Editing a nanobody against NrdR

The target is the bacterial transcriptional repressor NrdR: MICPFCGRDHDRVIDSRSSDGGHVVRRRRQCEECSKRFTTYERVEETNRLVVVKRDGTRAPFNRENILKGVQSACGKRAIAEAAKTRLVDEVEEEIHKVYDREVDSRRIGELVASKLRDLDEIAYVRFASEYYQFRNVGDILNQLEELNTRVKDVREQGKLFEDGEAAKRKGR

The starting nanobody, numbered sequentially along its chain, is: QLQLVESGGGLVQAGGSMRLSCAASRNFGIGELGWHRQAPGKQRELVAKILVDETDYADSVKGRFTISRDNTKNTVYLQMNSLKVEDTAVYYCAAFYMLDWLPYWGQGTQVTVSS

Predicted starting complex, target first:
């Protein structure tokens, strides 16, 4: 490999040791041109990387940092811990790699992020969803907010109707 | 479609100041906004970016350049102070969106710094 001292590509390995539980090989090298010694670290390259199909139909490597940027932007000015954002991104990455083998549409990633944001913070969800639904006016935003409020209210009111104190009727929902 | 239009470029003396503006055709939303530049014969490089209120700068411009945004005007700015001849380039506004997994670019504005 290129010598860091003289720039020639002519060296030999003089020592090798395992490190990091056998996942890294530490090698001591000596340049045969300038005789100086230097250290290199070798690890297996990950070659099974998922590809994202972009909105324009082109492809790019999966990059969790792109998901993190979207989550951070949606959660901006919200009192949400960084650990919660990181955990959400980890879950998204894990689920995508579990379901998809070679490629995933960016819209599928967006849908999964939206679903998890909805559970984490409803305002962050609306911010994120504004790009997904391409809200063009206040009316579109209000419709989305009404749907969200209606779901929450319906669940609460449905619970009240079925939890009126008659145990025999509870299962007759 | 998001459209980005840069303005504010031109000729300036070394040591001078200039402010670039980038107007968007719609609200930026959750996009990561940035300024990039391309000097003659060089590759396009990131100059500054802003995500919500968090900013980041290339080492070559830290302390001299400031990125900011005004959501009410759908505009992102680059304030450039203590300009150097090396800052001469075409400056591009960019916005990246996770949902599309792709950036949007402006057409660029020329900045020329003379000695």
């Amino acid at each position: 490999m290129i010598c860091p001292f003289c720039g020639r590509d002519h060296d030999r390995v003089i020592d090798s040791r395992s490190s990091d539980g056998g996942h890294v090989v530490r090698r001591r090298r000596q340049c045969e041109e300038c005789s100086k010694r230097f250290t290199t670290y070798e690890r297996v390259e990950e070659t099974n990387r998922l590809v994202v199909v972009k909105r324009d139909g082109t492809r790019a490597p999966f990059n969790r940092e792109n998901i993190l940027k979207g989550v951070q932007s949606a959660c901006g000015k919200r009192a949400i811990a960084e650990a919660a954002k990181t955990r959400l991104v980890d879950e998204v990455e894990e689920e995508i790699h579990k379901v998809y083998d070679r490629e995933v549409d960016s819209r599928r990633i967006g849908e999964l992020v939206a679903s998890k944001l909805r559970d984490l913070d409803e305002i962050a969800y609306v911010r994120f969803a504004s790009e997904y639904y391409q809200f063009r006016n206040v009316g579109d935003i209000l419709n989305q907010l009404e749907e969200l409020n209606t779901r929450v209210k319906d669940v609460r009111e449905q619970g009240k109707l079925f939890e009126d104190g008659e145990a025999a009727k509870r299962k007759g929902r | 479609q998001l459209q980005l239009v840069e303005s504010g470029g031109g000729l300036v003396q070394a040591g001078g100041s200039m402010r670039l503006s980038c107007a968007a055709s719609r609200n930026f939303g959750i996009g990561e906004l940035g300024w990039h530049r391309q000097a003659p014969g060089k590759q396009r490089e990131l100059v500054a970016k802003i995500l919500v209120d968090e900013t980041d700068y290339a080492d070559s411009v830290k302390g001299r350049f400031t990125i900011s945004r005004d959501n009410t005007k759908n505009t992102v700015y680059l304030q450039m102070n203590s300009l150097k001849v090396e800052d001469t380039a075409v400056y591009y506004c960019a916005a990246f969106y996770m949902l599309d997994w792709l950036p949007y670019w402006g057409q660029g504005t020329q900045v020329t710094v003379s000695s």

All structures and outcomes here are computed predictions, unverified by measurement.

The Phe96Gln, Asp100Asn variant is predicted to bind far worse than the starting nanobody, which remains the working design. In the binder's CDR3, Phe96 rests against target Asn66, and Asp100 forms a backbone hydrogen bond with target Arg55. The edits remove a ring and a negative charge near basic residues. Either could matter, but the variant has no reliable pose to examine.

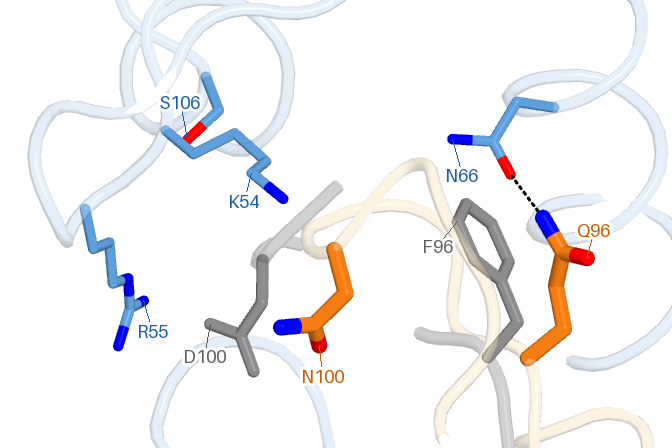
Phe96Gln and Asp100Asn, old side chains gray and new ones orange, with target Lys54, Arg55, Asn66 and Ser106 in blue. The close-ups each come from a single predicted structure, whose polar contacts are dashed; some don't hold up in repeat predictions, and the text doesn't count them.

For Phe28Ser, predicted affinity declines. This CDR1 phenylalanine has no consistent target contact, and the serine variant cannot be placed with confidence, so contacts do not explain the loss.

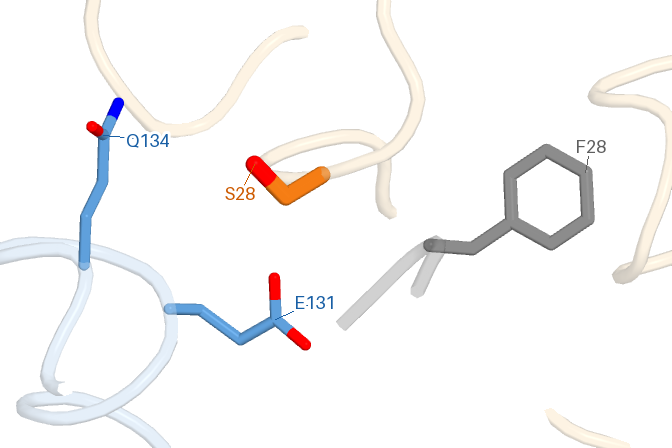
Phe28Ser with target Glu131 and Gln134.

Ile30Asn is modelled as looser than the working design. In CDR1, Ile30 lies against target Ser73, Phe128 and Glu131. Asparagine keeps the backbone hydrogen bond to Ser73 and adds one to Glu131, but loses Phe128. The extra bond apparently does not repay the lost hydrophobic contact.

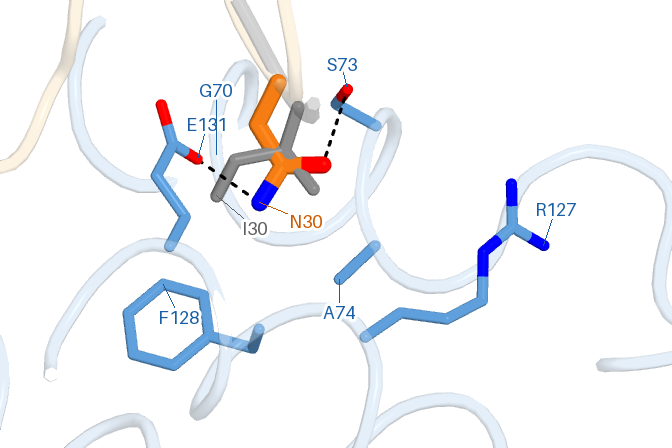
Ile30Asn with target Ser73, Phe128 and Glu131.

Computationally, the binder carrying Arg26Lys compares very unfavorably with the working design. Arg26 in CDR1 forms a salt bridge with target Glu131. Lysine keeps the charge but yields no dependable pose, suggesting that arginine's reach or its broad hydrogen-bonding group matters here.

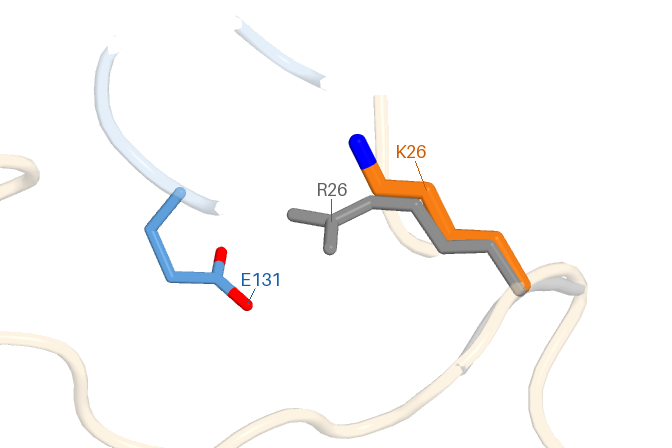
Arg26Lys laid onto the earlier design's pose, with target Glu131.

The set Phe28Thr, Leu51Ile, Met98Leu and Leu102Gly is predicted to underperform the working design badly. Three of these positions touch the target: CDR2's Leu51 meets Lys69 and Ser73, while in CDR3 Met98 meets Ile67, Gly70 and Phe128, and Leu102 meets Lys54. Reshaping or removing these side chains may disrupt packing, but the pose is uncertain and no single edit can be blamed.

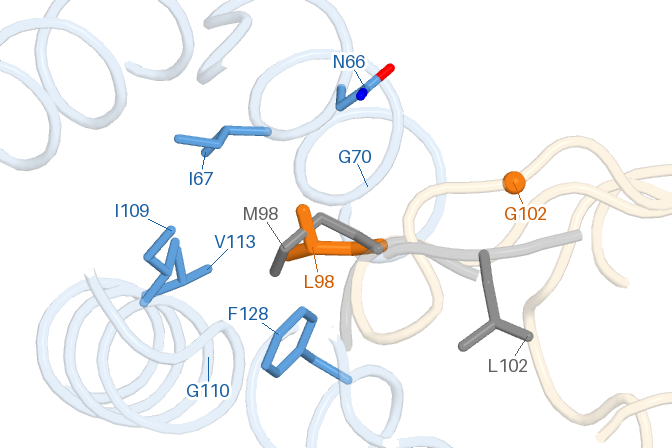
Met98Leu and Leu102Gly with target Asn66, Ile67, Gly70 and Phe128.

The Leu51Pro variant is expected to bind worse. Leucine covers target Lys69 and Ser73, whereas proline is shorter and constrains the backbone. It may distort CDR2, though no trustworthy pose shows this.

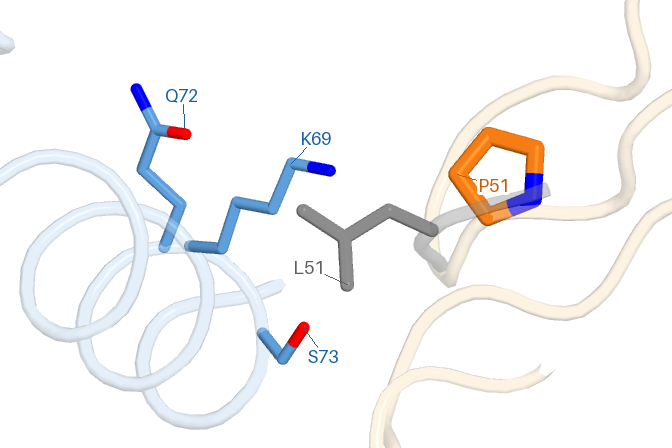
Leu51Pro with target Lys69, Gln72 and Ser73.

With Gly31Ala, Leu51Ile, Phe96Ile and Leu102Gly, computed affinity falls steeply. Gly31 in CDR1 only grazes target Ser73, while the other three residues together contact target Lys54, Asn66, Lys69 and Ser73. The new contacts cannot be determined. Leu51Ile and Leu102Gly now appear in two poor variants, but never apart.

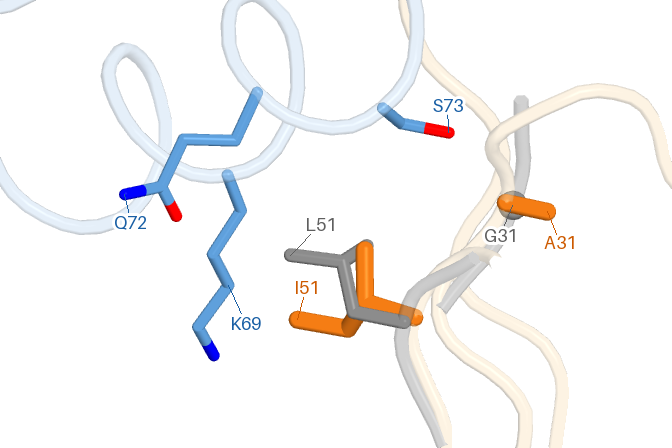
Leu51Ile and Gly31Ala laid onto the earlier design's pose, with target Lys69, Gln72 and Ser73.

Gly31Ala, Phe96Ile, Leu99Phe and Asp100Gln give a binder modelled as much looser than the working design, still the starting sequence. In CDR3, Leu99 sits against target Phe128, Glu131 and Tyr132, and Asp100 against target Arg55. A ring at 99 might crowd this site, but four edits and an unresolved pose leave the cause open.

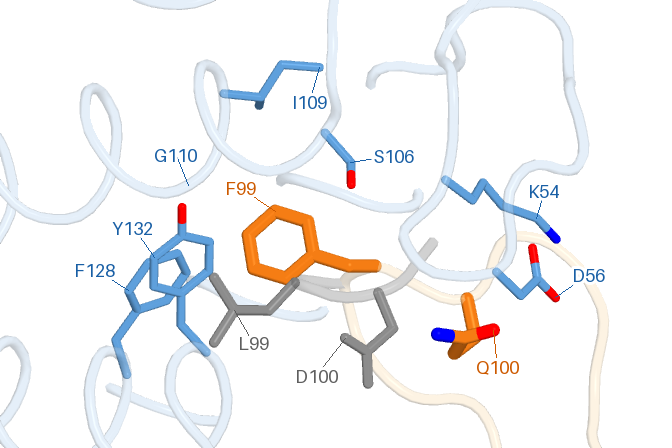
Leu99Phe and Asp100Gln with target Lys54, Ser106, Phe128 and Tyr132.

Computationally, the binder carrying Phe28Ser, Val52Asn, Leu102Ala and Pro103Thr compares favorably, and it becomes the working design. In CDR2, valine's contact with target Ser73 and Gly76 gives way to a hydrogen bond from Asn52 to the Ser73 backbone. In CDR3, Thr103 hydrogen-bonds to target Asn66 where proline had no lasting contact, and Ala102 gives up target Lys54. Ser28 just brushes target Glu131 and Gln134.

The pose also shifts. Binder Gly29 gains a backbone hydrogen bond to target Glu131, Leu51 reaches target Gln72, and Phe96 reaches target Lys69. Binder Met98, Leu99 and Asp100 lose packing against target Ile67, Tyr132 and Arg55, respectively. The new hydrogen bonds plausibly outweigh these losses, although no edit is isolated. Phe28Ser is unfavorable alone, so its cost is either offset or altered in this setting.

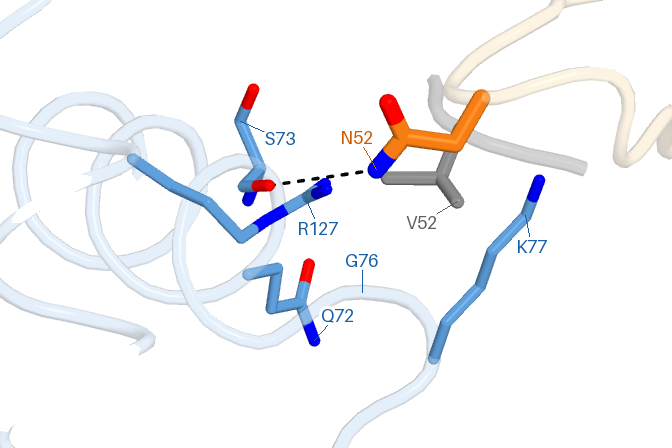
Val52Asn with target Gln72, Ser73 and Gly76.

The pair Gly31Ala and Leu99Ile is predicted to outperform the working design, and both edits carry forward. Ala31 lightly touches target Lys69 and Ser73, where glycine had no steady contact in the shifted pose. Ile99 trades target Gln134 for Tyr132 and stays against Arg55, though without the backbone hydrogen bond to it. Binder Leu51 gains target Lys69, while Phe96 loses target Gly70 and Thr103 loses its bond to Asn66. Better nonpolar fit may explain the gain, from either edit or both.

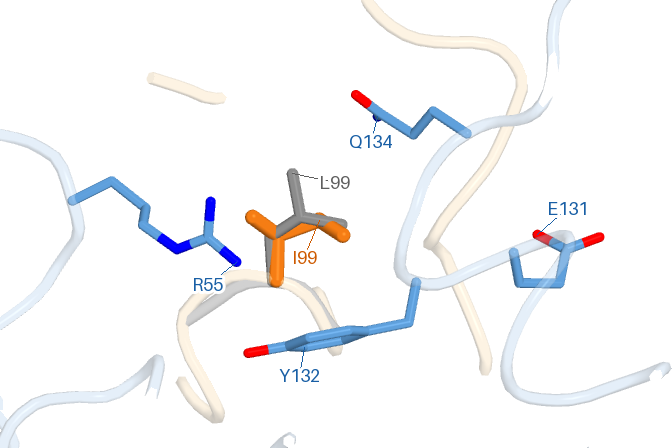
Leu99Ile with target Arg55, Glu131, Tyr132 and Gln134.

The Phe96Trp variant is predicted to bind far worse and is dropped. Tryptophan keeps phenylalanine's contacts with target Asn66 and Lys69, adds Gly70 and hydrogen-bonds to Asn66. However, binder Leu51 loses Lys69. The larger ring may crowd the arrangement around that lysine, harming the interface despite its own added contacts.

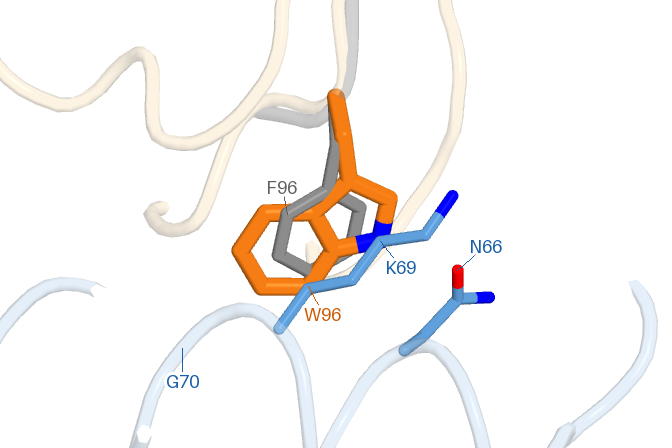
Phe96Trp with target Asn66, Lys69 and Gly70.

For Phe96Thr, predicted affinity improves, and the edit joins the working design. Threonine still meets target Asn66 and Lys69. Elsewhere, binder Ser28 settles against target Glu131, Ala31 settles against Lys69, and Thr103 recovers its hydrogen bond to Asn66. Taken with the tryptophan result, this suggests that in the shifted pose a compact residue at 96 lets the surrounding loops close in. Earlier variants with glutamine or isoleucine here fare poorly, but they carry other edits and precede the shift.

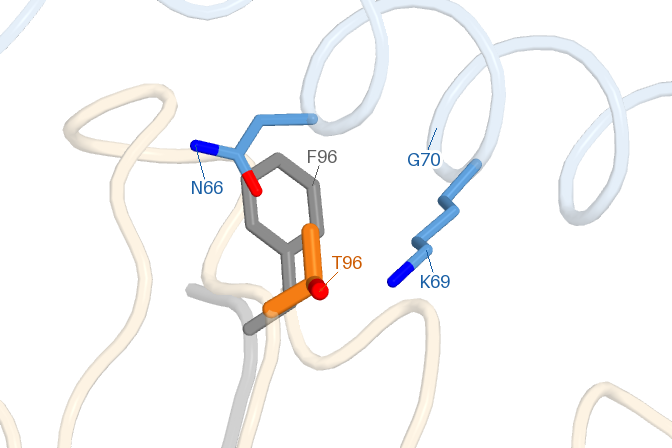
Phe96Thr with target Asn66, Lys69 and Gly70.

Asn52Leu is modelled as on par with the working design and is not kept. Leucine replaces the hydrogen bond to the target's Ser73 backbone with packing against Ser73 and Gly76, while binder Ser28 loses target Glu131. Polar and nonpolar contacts seem to trade about evenly here.

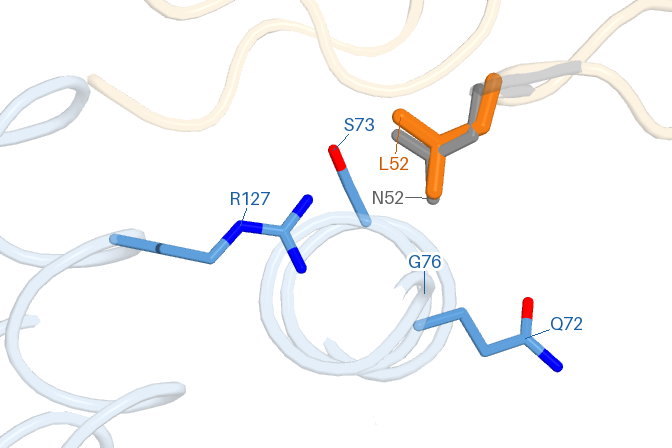
Asn52Leu with target Gln72, Ser73 and Gly76.

Computationally, the binder carrying Thr96Val and Ile99Arg binds comparably to the working design, which stays unchanged. Valine, similar in shape to threonine, keeps target Asn66 and Lys69, hinting that size matters more than the hydroxyl. Arg99 makes backbone hydrogen bonds to target Arg55 and Ser106, contacts Gln134, and bonds to the Tyr132 backbone in place of isoleucine's packing. Binder Tyr97 gains a hydrogen bond to Gln134, and Asn52 gains packing against target Ser73. Repulsion between Arg99 and the nearby Arg55 may cancel these gains.

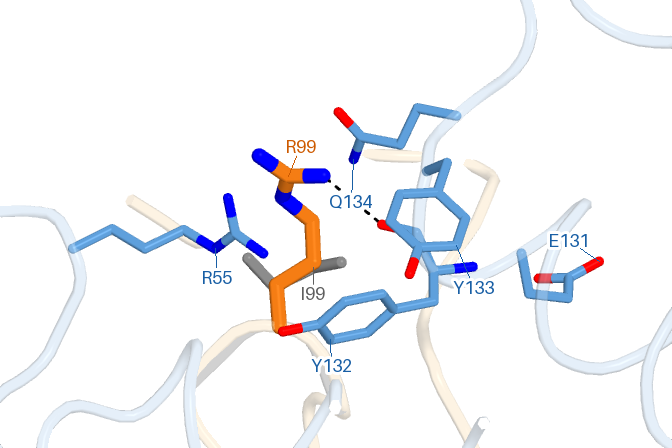
Ile99Arg with target Arg55, Tyr132 and Gln134.

Tyr104Arg is predicted to underperform the working design by a wide margin. Tyr104 in CDR3 lies against target Lys54. Arginine removes the ring and would bring a positive charge near that lysine, a plausible cause, though the variant has no credible pose.

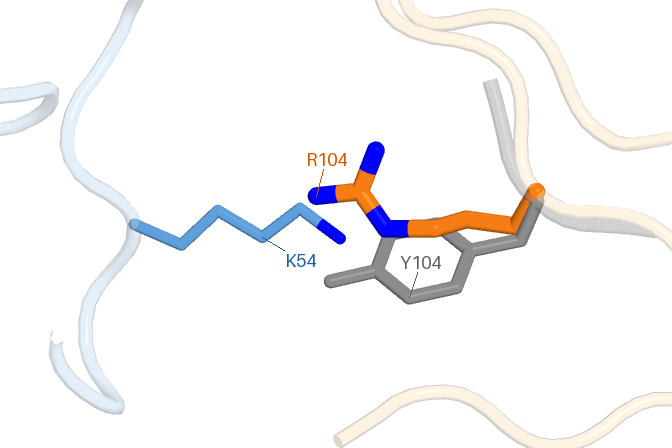
Tyr104Arg laid onto the earlier design's pose, with target Lys54.

The best design overall carries Phe28Ser, Gly31Ala, Val52Asn, Phe96Thr, Leu99Ile, Leu102Ala and Pro103Thr. It is predicted to bind far better than the start, with a confidently modelled interface.

Its sequence is: QLQLVESGGGLVQAGGSMRLSCAASRNSGIAELGWHRQAPGKQRELVAKILNDETDYADSVKGRFTISRDNTKNTVYLQMNSLKVEDTAVYYCAATYMIDWATYWGQGTQVTVSS

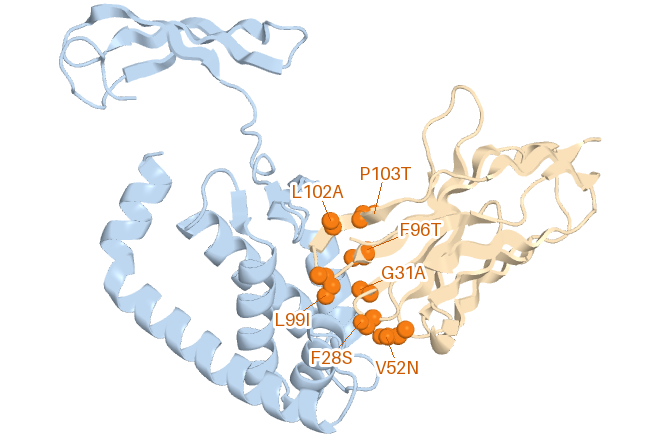
The final complex, with the target pale blue, the binder pale orange and the side chains that differ from the start as orange spheres.

Against NrdR, the predictions favor an interface centered on CDR3. Binder Trp101, never edited, lies among target Ile67, Ile109, Val113, Phe128 and Tyr132, a hydrophobic patch suited to a large ring, and Met98 also covers Phe128. Around them, the favored binder has compact threonine, or perhaps valine, at 96, isoleucine at 99, Asp100 and Tyr104 against target Lys54, and Thr103 hydrogen-bonded to target Asn66. In CDR1, small residues at 28, 29 and 31 fit against target Glu131 and Lys69, and Glu32 forms a salt bridge with Lys69. In CDR2, Leu51 covers that same lysine, and position 52 accepts asparagine or leucine beside target Ser73.

The predictions disfavor tryptophan at binder position 96, proline at 51 and arginine at 104, and show no net gain from a variant with arginine at 99. They also favor keeping Arg26 and Ile30, although that evidence comes from the starting pose and neither is among the final design's main contacts.